# A nanobody against a putative HD phosphohydrolase from Cocleimonas

This site poses a problem of mixed chemistry. A short loop with a phenylalanine sits among helices bearing acidic, basic and aliphatic side chains, so a binder has to cover nonpolar surface without stranding the charges beside it. The target is a putative HD phosphohydrolase from Cocleimonas, possibly a single domain of it. All structures and binding effects here are computed predictions, not measurements.

Target sequence: MRKISELQAFYTPDNQNKYNEALSQLQHAVQVAKLAEQNFATDAQIAACLLHDIGHLIFDTDLTLEDRDDVHEVHGAIILSQFFGPEVFQPVRYHVEAKRYLCTIDSHYYNDLSPTSKQSLKLQGGRYQNTQQIKAFENKPYFKEAVQLSRFDDCGKTSENSNADFDHYLPLLNSLHAYAS

Starting nanobody: QVQLVESGGGLVQPGGSLRLSCAASGFTISGYRMAWFRQAPGKEREGVSWLPGRLGLTTYVDSVKDRFTISRHNANNTVYLQMNMLKPEDTAIYYCAAVEQRTFVESIEDLPYWGQGTQVTVSS

Here is the predicted structure of the unmutated complex.
């Protein structure tokens, strides 16, 4: 498996344009991980929350991608599978589908989404259309973890950058990485 | 049989200190996530401090940060909560809780193992 230092490097790129995006992503990542910690999540779930959007850090933002689903959760899960077991990368893989699921089963959840979030949902496939799709998602491995991640992701807010600290999570990540090896 | 027993509660003046103990039996605490919760009269149970795993970092609710310290003593199979600079707002029943290291928790109300609680009262 690849070293954790290679994973951390996604959050410290040498390109100035990527640096600003990575900083914003790190702030969000830490907020979502903190929510998981405060809710007594497993180490694997805290890591999944921290790293769930890493797929955004492997592709430059392109104006043509504004109108397309970037499938960051798929690319992120592929990256994370090189460092961790399925308890980390499967919730990440399915957290976008979990948002679709929540919007389908909970109309308050859907109605409370921002216009930007509703547009993202539409690009990602929208709400599920029938019970078969709902049951198919409920049968996915780590279904509950993916749903919880999606809820924390929606609760996470950008805060001041001064406390965004990837190093805080290194002992947890190293432990999970050693277990997977 | 898994069992958690809290002790060390009592009456203390504002500014005082108490150390709560949570003695575990039927399992080894090194394989578990351990936490302290509290419930004040008329309020919902809230998390106070968490030991999320063997290598996990301790977490505290903001209102007790820098005043309370959670620690794990594997040799005694006991978790402690050192409470310093106690305030009347800390008055509550304090509960120890546990869950296996890798078990998913959907809601803190559904944790599988709880102690009976120990009363902490902070008043002049």
């Amino acid at each position: 498996m690849r070293k954790i230092s290679e994973l951390q490097a996604f959050y410290t790129p040498d390109n100035q344009n990527k640096y600003n995006e990575a900083l914003s992503q790190l702030q969000h990542a830490v907020q979502v991980a903190k929510l998981a910690e405060q809710n007594f999540a497993t180490d694997a779930q805290i890591a999944a929350c921290l790293l769930h959007d890493i797929g955004h850090l492997i592709f430059d933002t392109d104006l043509t991608l504004e109108d397309r689903d970037d499938v960051h959760e798929v690319h992120g899960a592929i990256i994370l599978s090189q460092f961790f077991g399925p308890e980390v990368f499967q919730p990440v893989r399915y957290h976008v589908e979990a948002k679709r699921y929540l919007c389908t089963i909970d109309s308050h959840y859907y109605n409370d989404l921002s216009p930007t979030s509703k547009q993202s949902l539409k690009l990602q496939g929208g709400r599920y259309q029938n019970t078969q799709q709902i049951k198919a998602f409920e049968n996915k491995p780590y279904f509950k973890e993916a749903v919880q991640l999606s809820r924390f992701d929606d609760c996470g807010k950008t805060s001041e950058n001064s406390n965004a600290d990837f190093d805080h999570y290194l002992p947890l990540l190293n432990s999970l990485h050693a277990y997977a090896s | 049989q898994v069992q958690l027993v809290e002790s060390g509660g009592g009456l203390v003046q504002p500014g005082g200190s108490l150390r709560l103990s949570c003695a575990a039996s039927g399992f080894t605490i090194s394989g578990y996530r351990m936490a302290w919760f509290r419930q004040a009269p008329g309020k919902e149970r809230e998390g106070v401090s968490w030991l999320p795993g063997r290598l996990g970092l301790t977490t505290y609710v903001d209102s007790v940060k820098d005043r309370f310290t959670i620690s794990r003593h594997n040799a005694n199979n006991t978790v402690y909560l050192q409470m310093n600079m106690l305030k009347p707002e800390d008055t509550a029943i304090y509960y120890c809780a546990a869950v296996e290291q890798r078990t998913f928790v959907e809601s803190i109300e559904d944790l599988p193992y709880w102690g009976q609680g120990t009363q902490v009262t902070v008043s002049s």

Numbering runs sequentially along each chain, without an antibody scheme. In the starting model, the binder's Arg33, Ala35, Trp50, Val99 and Leu111 gather around target Phe40, while CDR3 reaches the helix carrying target Lys144, Glu145 and Gln148. Each variant is compared with the parent sequence, meaning the best design so far.

## 1. Position 104 to glutamine

Glutamine in place of Phe104, in CDR3, ranks far worse. The phenyl ring lies against target Lys144, Glu145 and Gln148, whose methylene groups offer a nonpolar surface despite their polar tips. Glutamine yields no reliable model of the complex, which suggests that this packing matters to the whole pose.

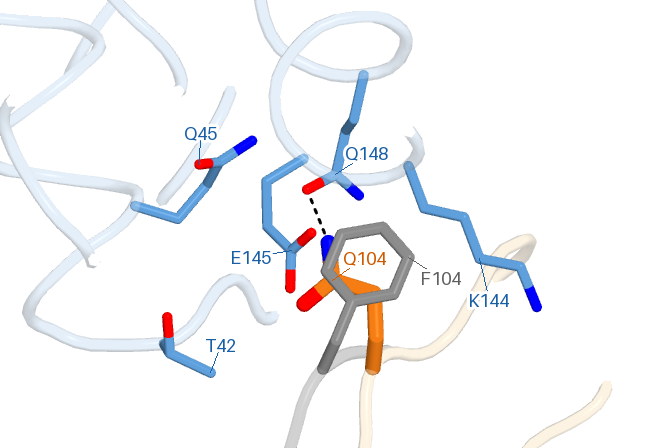
Glutamine (orange) in place of Phe104 (gray), with target residues including Lys144, Glu145 and Gln148 in blue. The close-ups each come from a single predicted structure, whose polar contacts are dashed; the text goes by what most predictions agree on, which may be fewer bonds.

## 2. Position 35 to tyrosine

With tyrosine in place of Ala35, in CDR1, the design ranks worse. Either residue touches target Phe40, but with tyrosine present the binder's Arg33 and Trp50 stop packing against that ring, and Trp50 also leaves target Gln38. New contacts, including binder Phe37 against Phe40, do not compensate. The larger side chain probably crowds its neighbors.

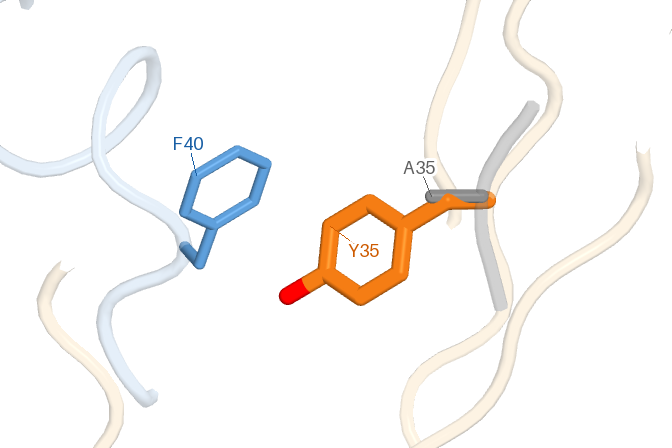
Tyrosine in place of Ala35, with target Phe40.

## 3. Position 102 to glycine

Glycine in place of Arg102, in CDR3, ranks better. The arginine rests against target Tyr179, whereas glycine only grazes target Thr42. The contacts do not explain the gain, though glycine may let the loop bend more comfortably. This mutation joins the parent sequence.

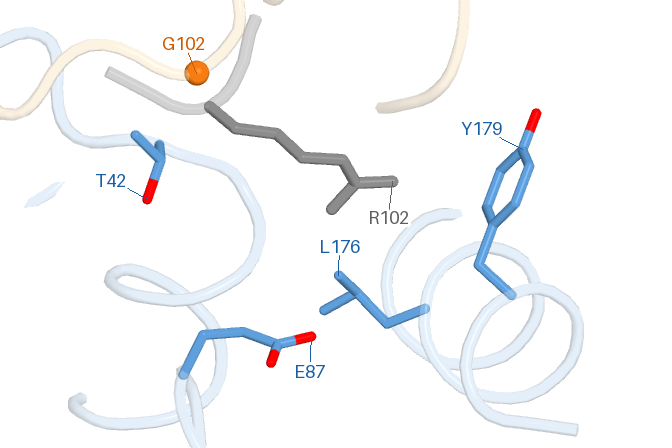
Glycine in place of Arg102, with target Thr42, Glu87, Leu176 and Tyr179.

## 4. Position 52 to arginine

The variant with arginine in place of Pro52, in CDR2, ranks better. Proline hardly reaches target Asp43, but arginine forms a salt bridge with it and packs against target Ile46. A long side chain with a positive tip plausibly suits an acid lying beside nonpolar surface. Binder Leu57 also shifts from target His168 to Pro171. Arg52 is carried forward.

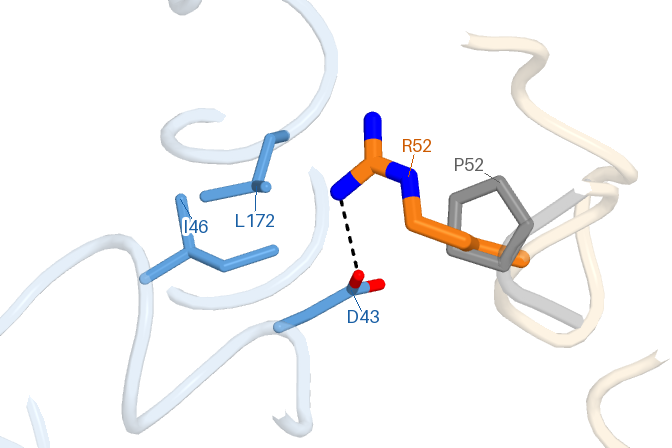
Arginine in place of Pro52, with target Asp43, Ile46 and Leu172.

## 5. Position 104 to lysine

Lysine in place of Phe104 ranks far worse. Although it could in principle pair with target Glu145, no dependable pose emerges. As with glutamine, a flexible polar chain seems a poor substitute for a flat ring across target Lys144, Glu145 and Gln148.

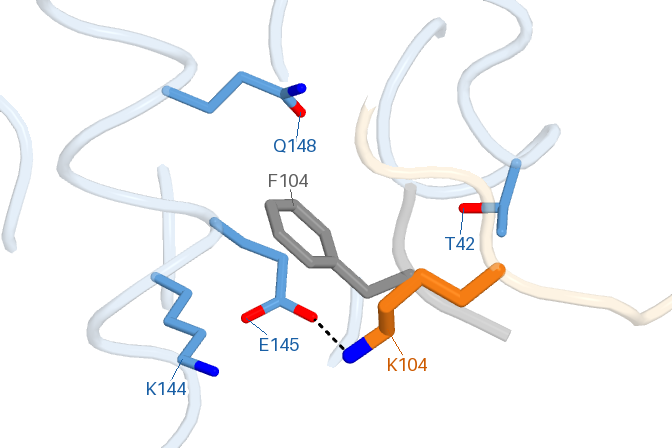
Lysine in place of Phe104, with target Thr42, Lys144, Glu145 and Gln148.

## 6. Position 53 to valine

Putting valine in place of Gly53, in CDR2, makes the design rank better. Glycine only brushes target Asp43, and valine has no consistent target contact, so the benefit looks indirect. Binder Trp50 and Arg52 gain hydrogen bonds to the backbone of target Gln38 and Ala41, respectively, and binder Phe37 meets Phe40, while Leu57 leaves Pro171. Valine may restrict CDR2 to a favorable shape. It enters the parent sequence.

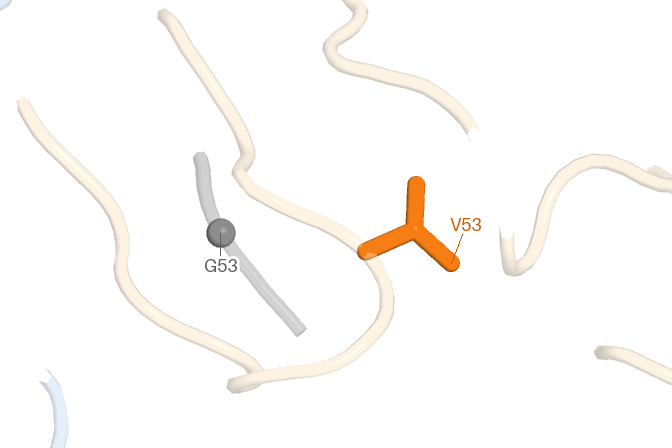
Valine in place of Gly53, with the old binder overlaid on the new pose and no target residue near enough to draw.

## 7. Position 55 to asparagine

Asparagine in place of Leu55, in CDR2, ranks about the same. Leucine packs against target Leu172; asparagine keeps that contact, adds Pro171 and hydrogen-bonds to Asp43. Losses elsewhere, including the bond from binder Trp50 to the target's Gln38 backbone, may cancel these gains. The parent sequence keeps leucine.

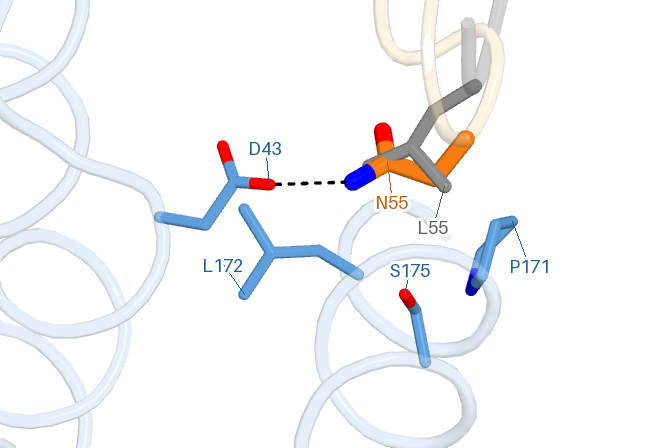
Asparagine in place of Leu55, with target Asp43, Pro171, Leu172 and Ser175.

## 8. Position 97 to valine

The ranking hardly moves with valine in place of Ala97, at the base of CDR3. Valine packs against target Phe40, which alanine scarcely reaches, but binder Arg33 loses its packing against target Thr42. The exchange appears even, and alanine stays.

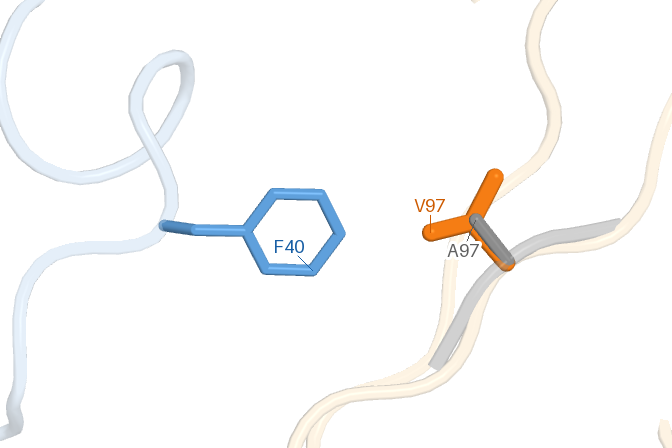
Valine in place of Ala97, with target Phe40.

## 9. Position 55 to glutamate

Glutamate in place of Leu55 ranks far worse. Packing against target Leu172 gives way to a negative charge close to target Asp43, and binder Arg52 loses its bond to the Ala41 backbone, among other losses. Since neutral asparagine is tolerated here, charge repulsion is a likelier cause than polarity alone.

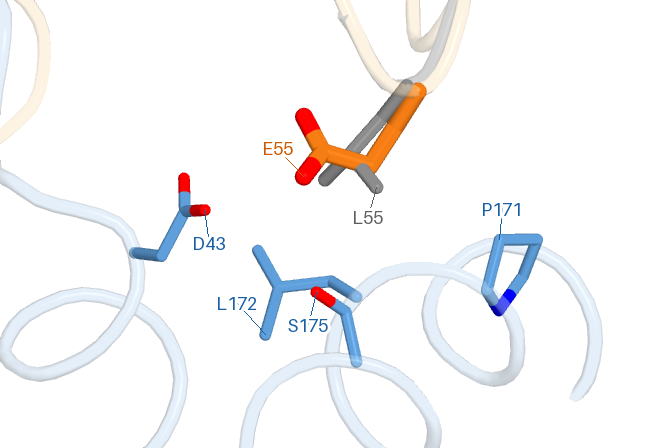
Glutamate in place of Leu55, with target Asp43, Pro171, Leu172 and Ser175.

## 10. Position 108 to threonine

Threonine in place of Ile108, in CDR3, leaves the ranking essentially level. Both branched side chains pack against target Asn39, and threonine also touches Phe40. The position seems to accept a smaller, more polar residue, but the mutation is not kept.

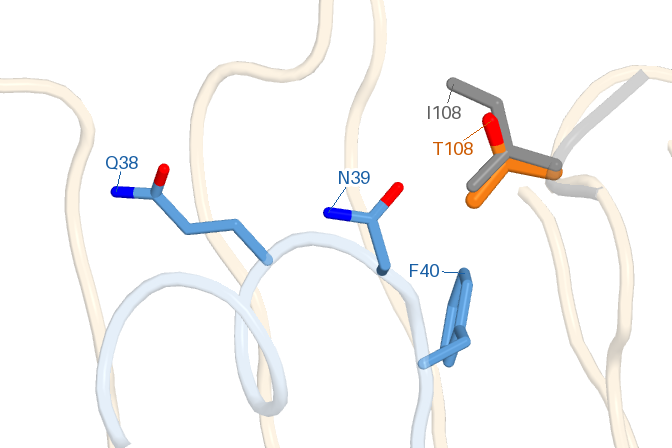
Threonine in place of Ile108, with target Gln38, Asn39 and Phe40.

## 11. Position 52 to proline

With proline in place of Arg52, restoring the starting residue, the design ranks far worse. Gone are the salt bridge to target Asp43, the packing against Ile46 and the bond to the Ala41 backbone. Binder Arg33 and Trp50 also lose hydrogen bonds to the target backbone, suggesting that arginine helps seat its neighbors. Arg52 remains.

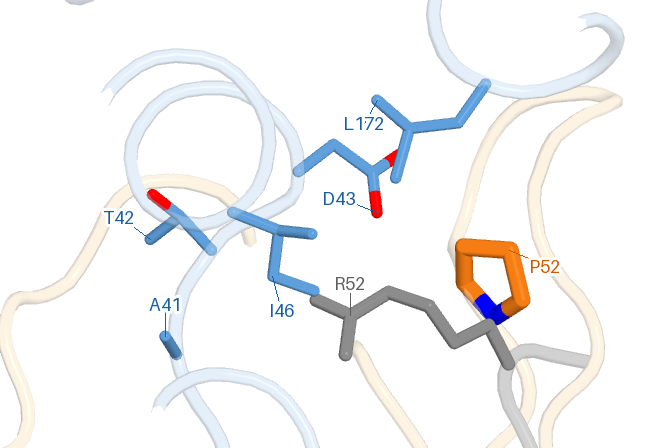
Proline in place of Arg52, with target Ala41, Thr42, Asp43, Ile46 and Leu172.

## 12. Position 103 to valine

Valine in place of Thr103, in CDR3, ranks level with the parent sequence. The two have similar shapes and both only skim target Thr42, so the hydroxyl apparently adds little. Threonine stays.

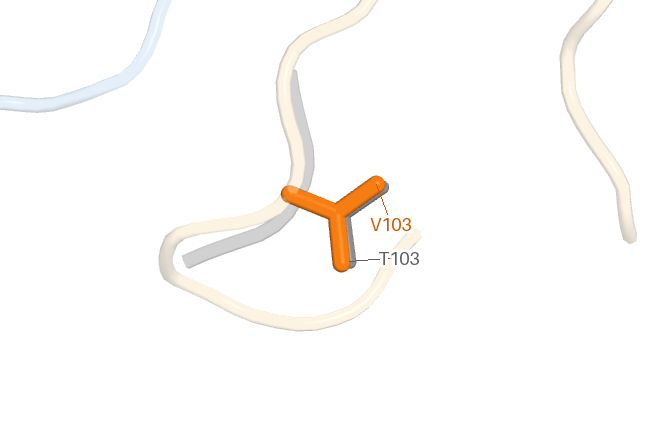
Valine in place of Thr103, with no target residue near enough to draw.

## 13. Position 106 to aspartate

Aspartate in place of Glu106, in CDR3, makes no appreciable difference. Glutamate forms a salt bridge with target Lys144 in the starting model, but in the parent sequence it only grazes Lys144 and Gln148. The shorter acid just brushes Gln148, so there is probably little to lose. Glutamate is retained.

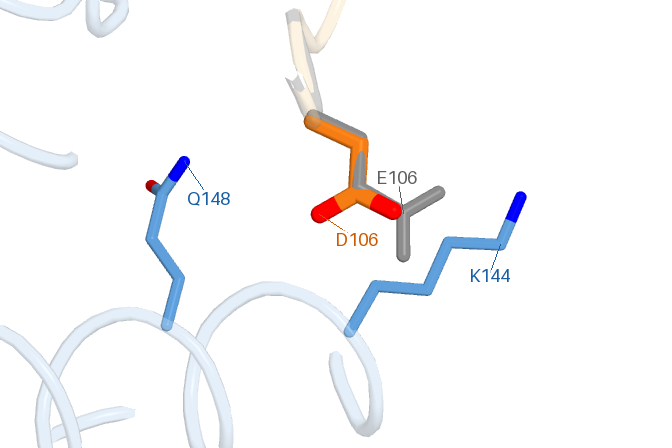
Aspartate in place of Glu106, with target Lys144 and Gln148.

## 14. Position 50 to leucine

The variant with leucine in place of Trp50, in CDR2, ranks worse. Leucine still touches target Phe40, but it loses the packing against Gln38 and has no counterpart to the indole NH that can bond to that residue's backbone. Binder Thr59 and Val99 lose packing too. Both the ring's breadth and its donor probably count, so tryptophan stays.

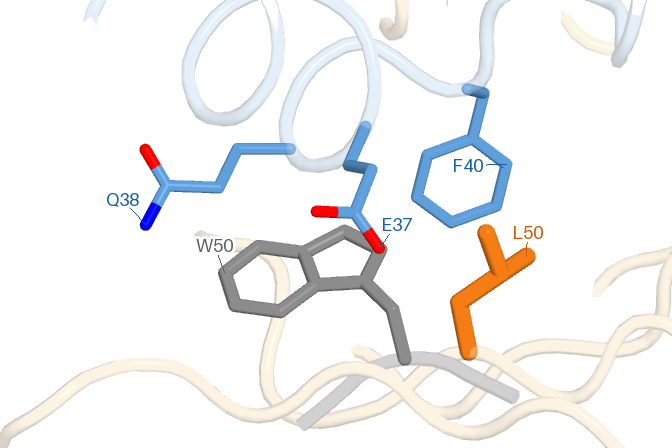
Leucine in place of Trp50, with target Glu37, Gln38 and Phe40.

## 15. Position 33 to glutamate

Glutamate in place of Arg33, in CDR1, ranks about the same. It keeps contact with target Phe40 but gives up hydrogen bonds to the backbone of Phe40 and Ala41, along with packing against Thr42. Binder Ile108 moves from target Asn39 to Phe40. The contacts do not explain why reversing the charge costs so little. The parent sequence keeps arginine.

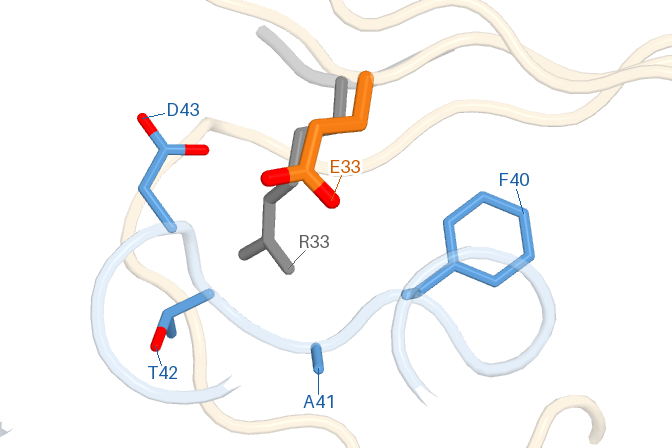
Glutamate in place of Arg33, with target Phe40, Ala41, Thr42 and Asp43.

## The resulting design

The best design carries arginine in place of Pro52, valine in place of Gly53 and glycine in place of Arg102. It ranks far better than the starting nanobody, and its interface is predicted with confidence.

Final sequence: QVQLVESGGGLVQPGGSLRLSCAASGFTISGYRMAWFRQAPGKEREGVSWLRVRLGLTTYVDSVKDRFTISRHNANNTVYLQMNMLKPEDTAIYYCAAVEQGTFVESIEDLPYWGQGTQVTVSS

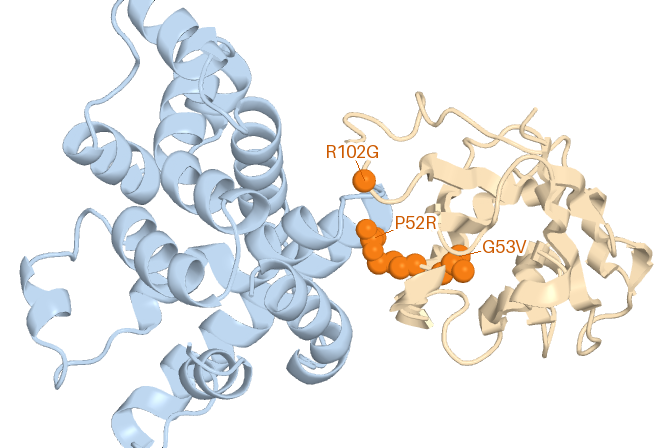
The whole final complex, with the target pale blue, the binder pale orange and the side chains that differ from the start as orange spheres.

## What this target wants

The predictions favor a nonpolar cradle for target Phe40, with a small residue at binder position 35 and tryptophan at 50, where it also bonds to the Gln38 backbone. They favor arginine at 52, reaching target Asp43, Ile46 and the Ala41 backbone, and phenylalanine at 104, lying across target Lys144, Glu145 and Gln148. Valine at 53 and glycine at 102 are preferred too, perhaps for loop shape.

Binder positions 33, 97, 103, 106 and 108 tolerate the mutations tried, and 55 accepts leucine or asparagine. The predictions argue against a flexible polar chain at 104, a bulky ring at 35, a smaller aliphatic residue at 50, proline at 52, and a negative charge at 55 beside target Asp43.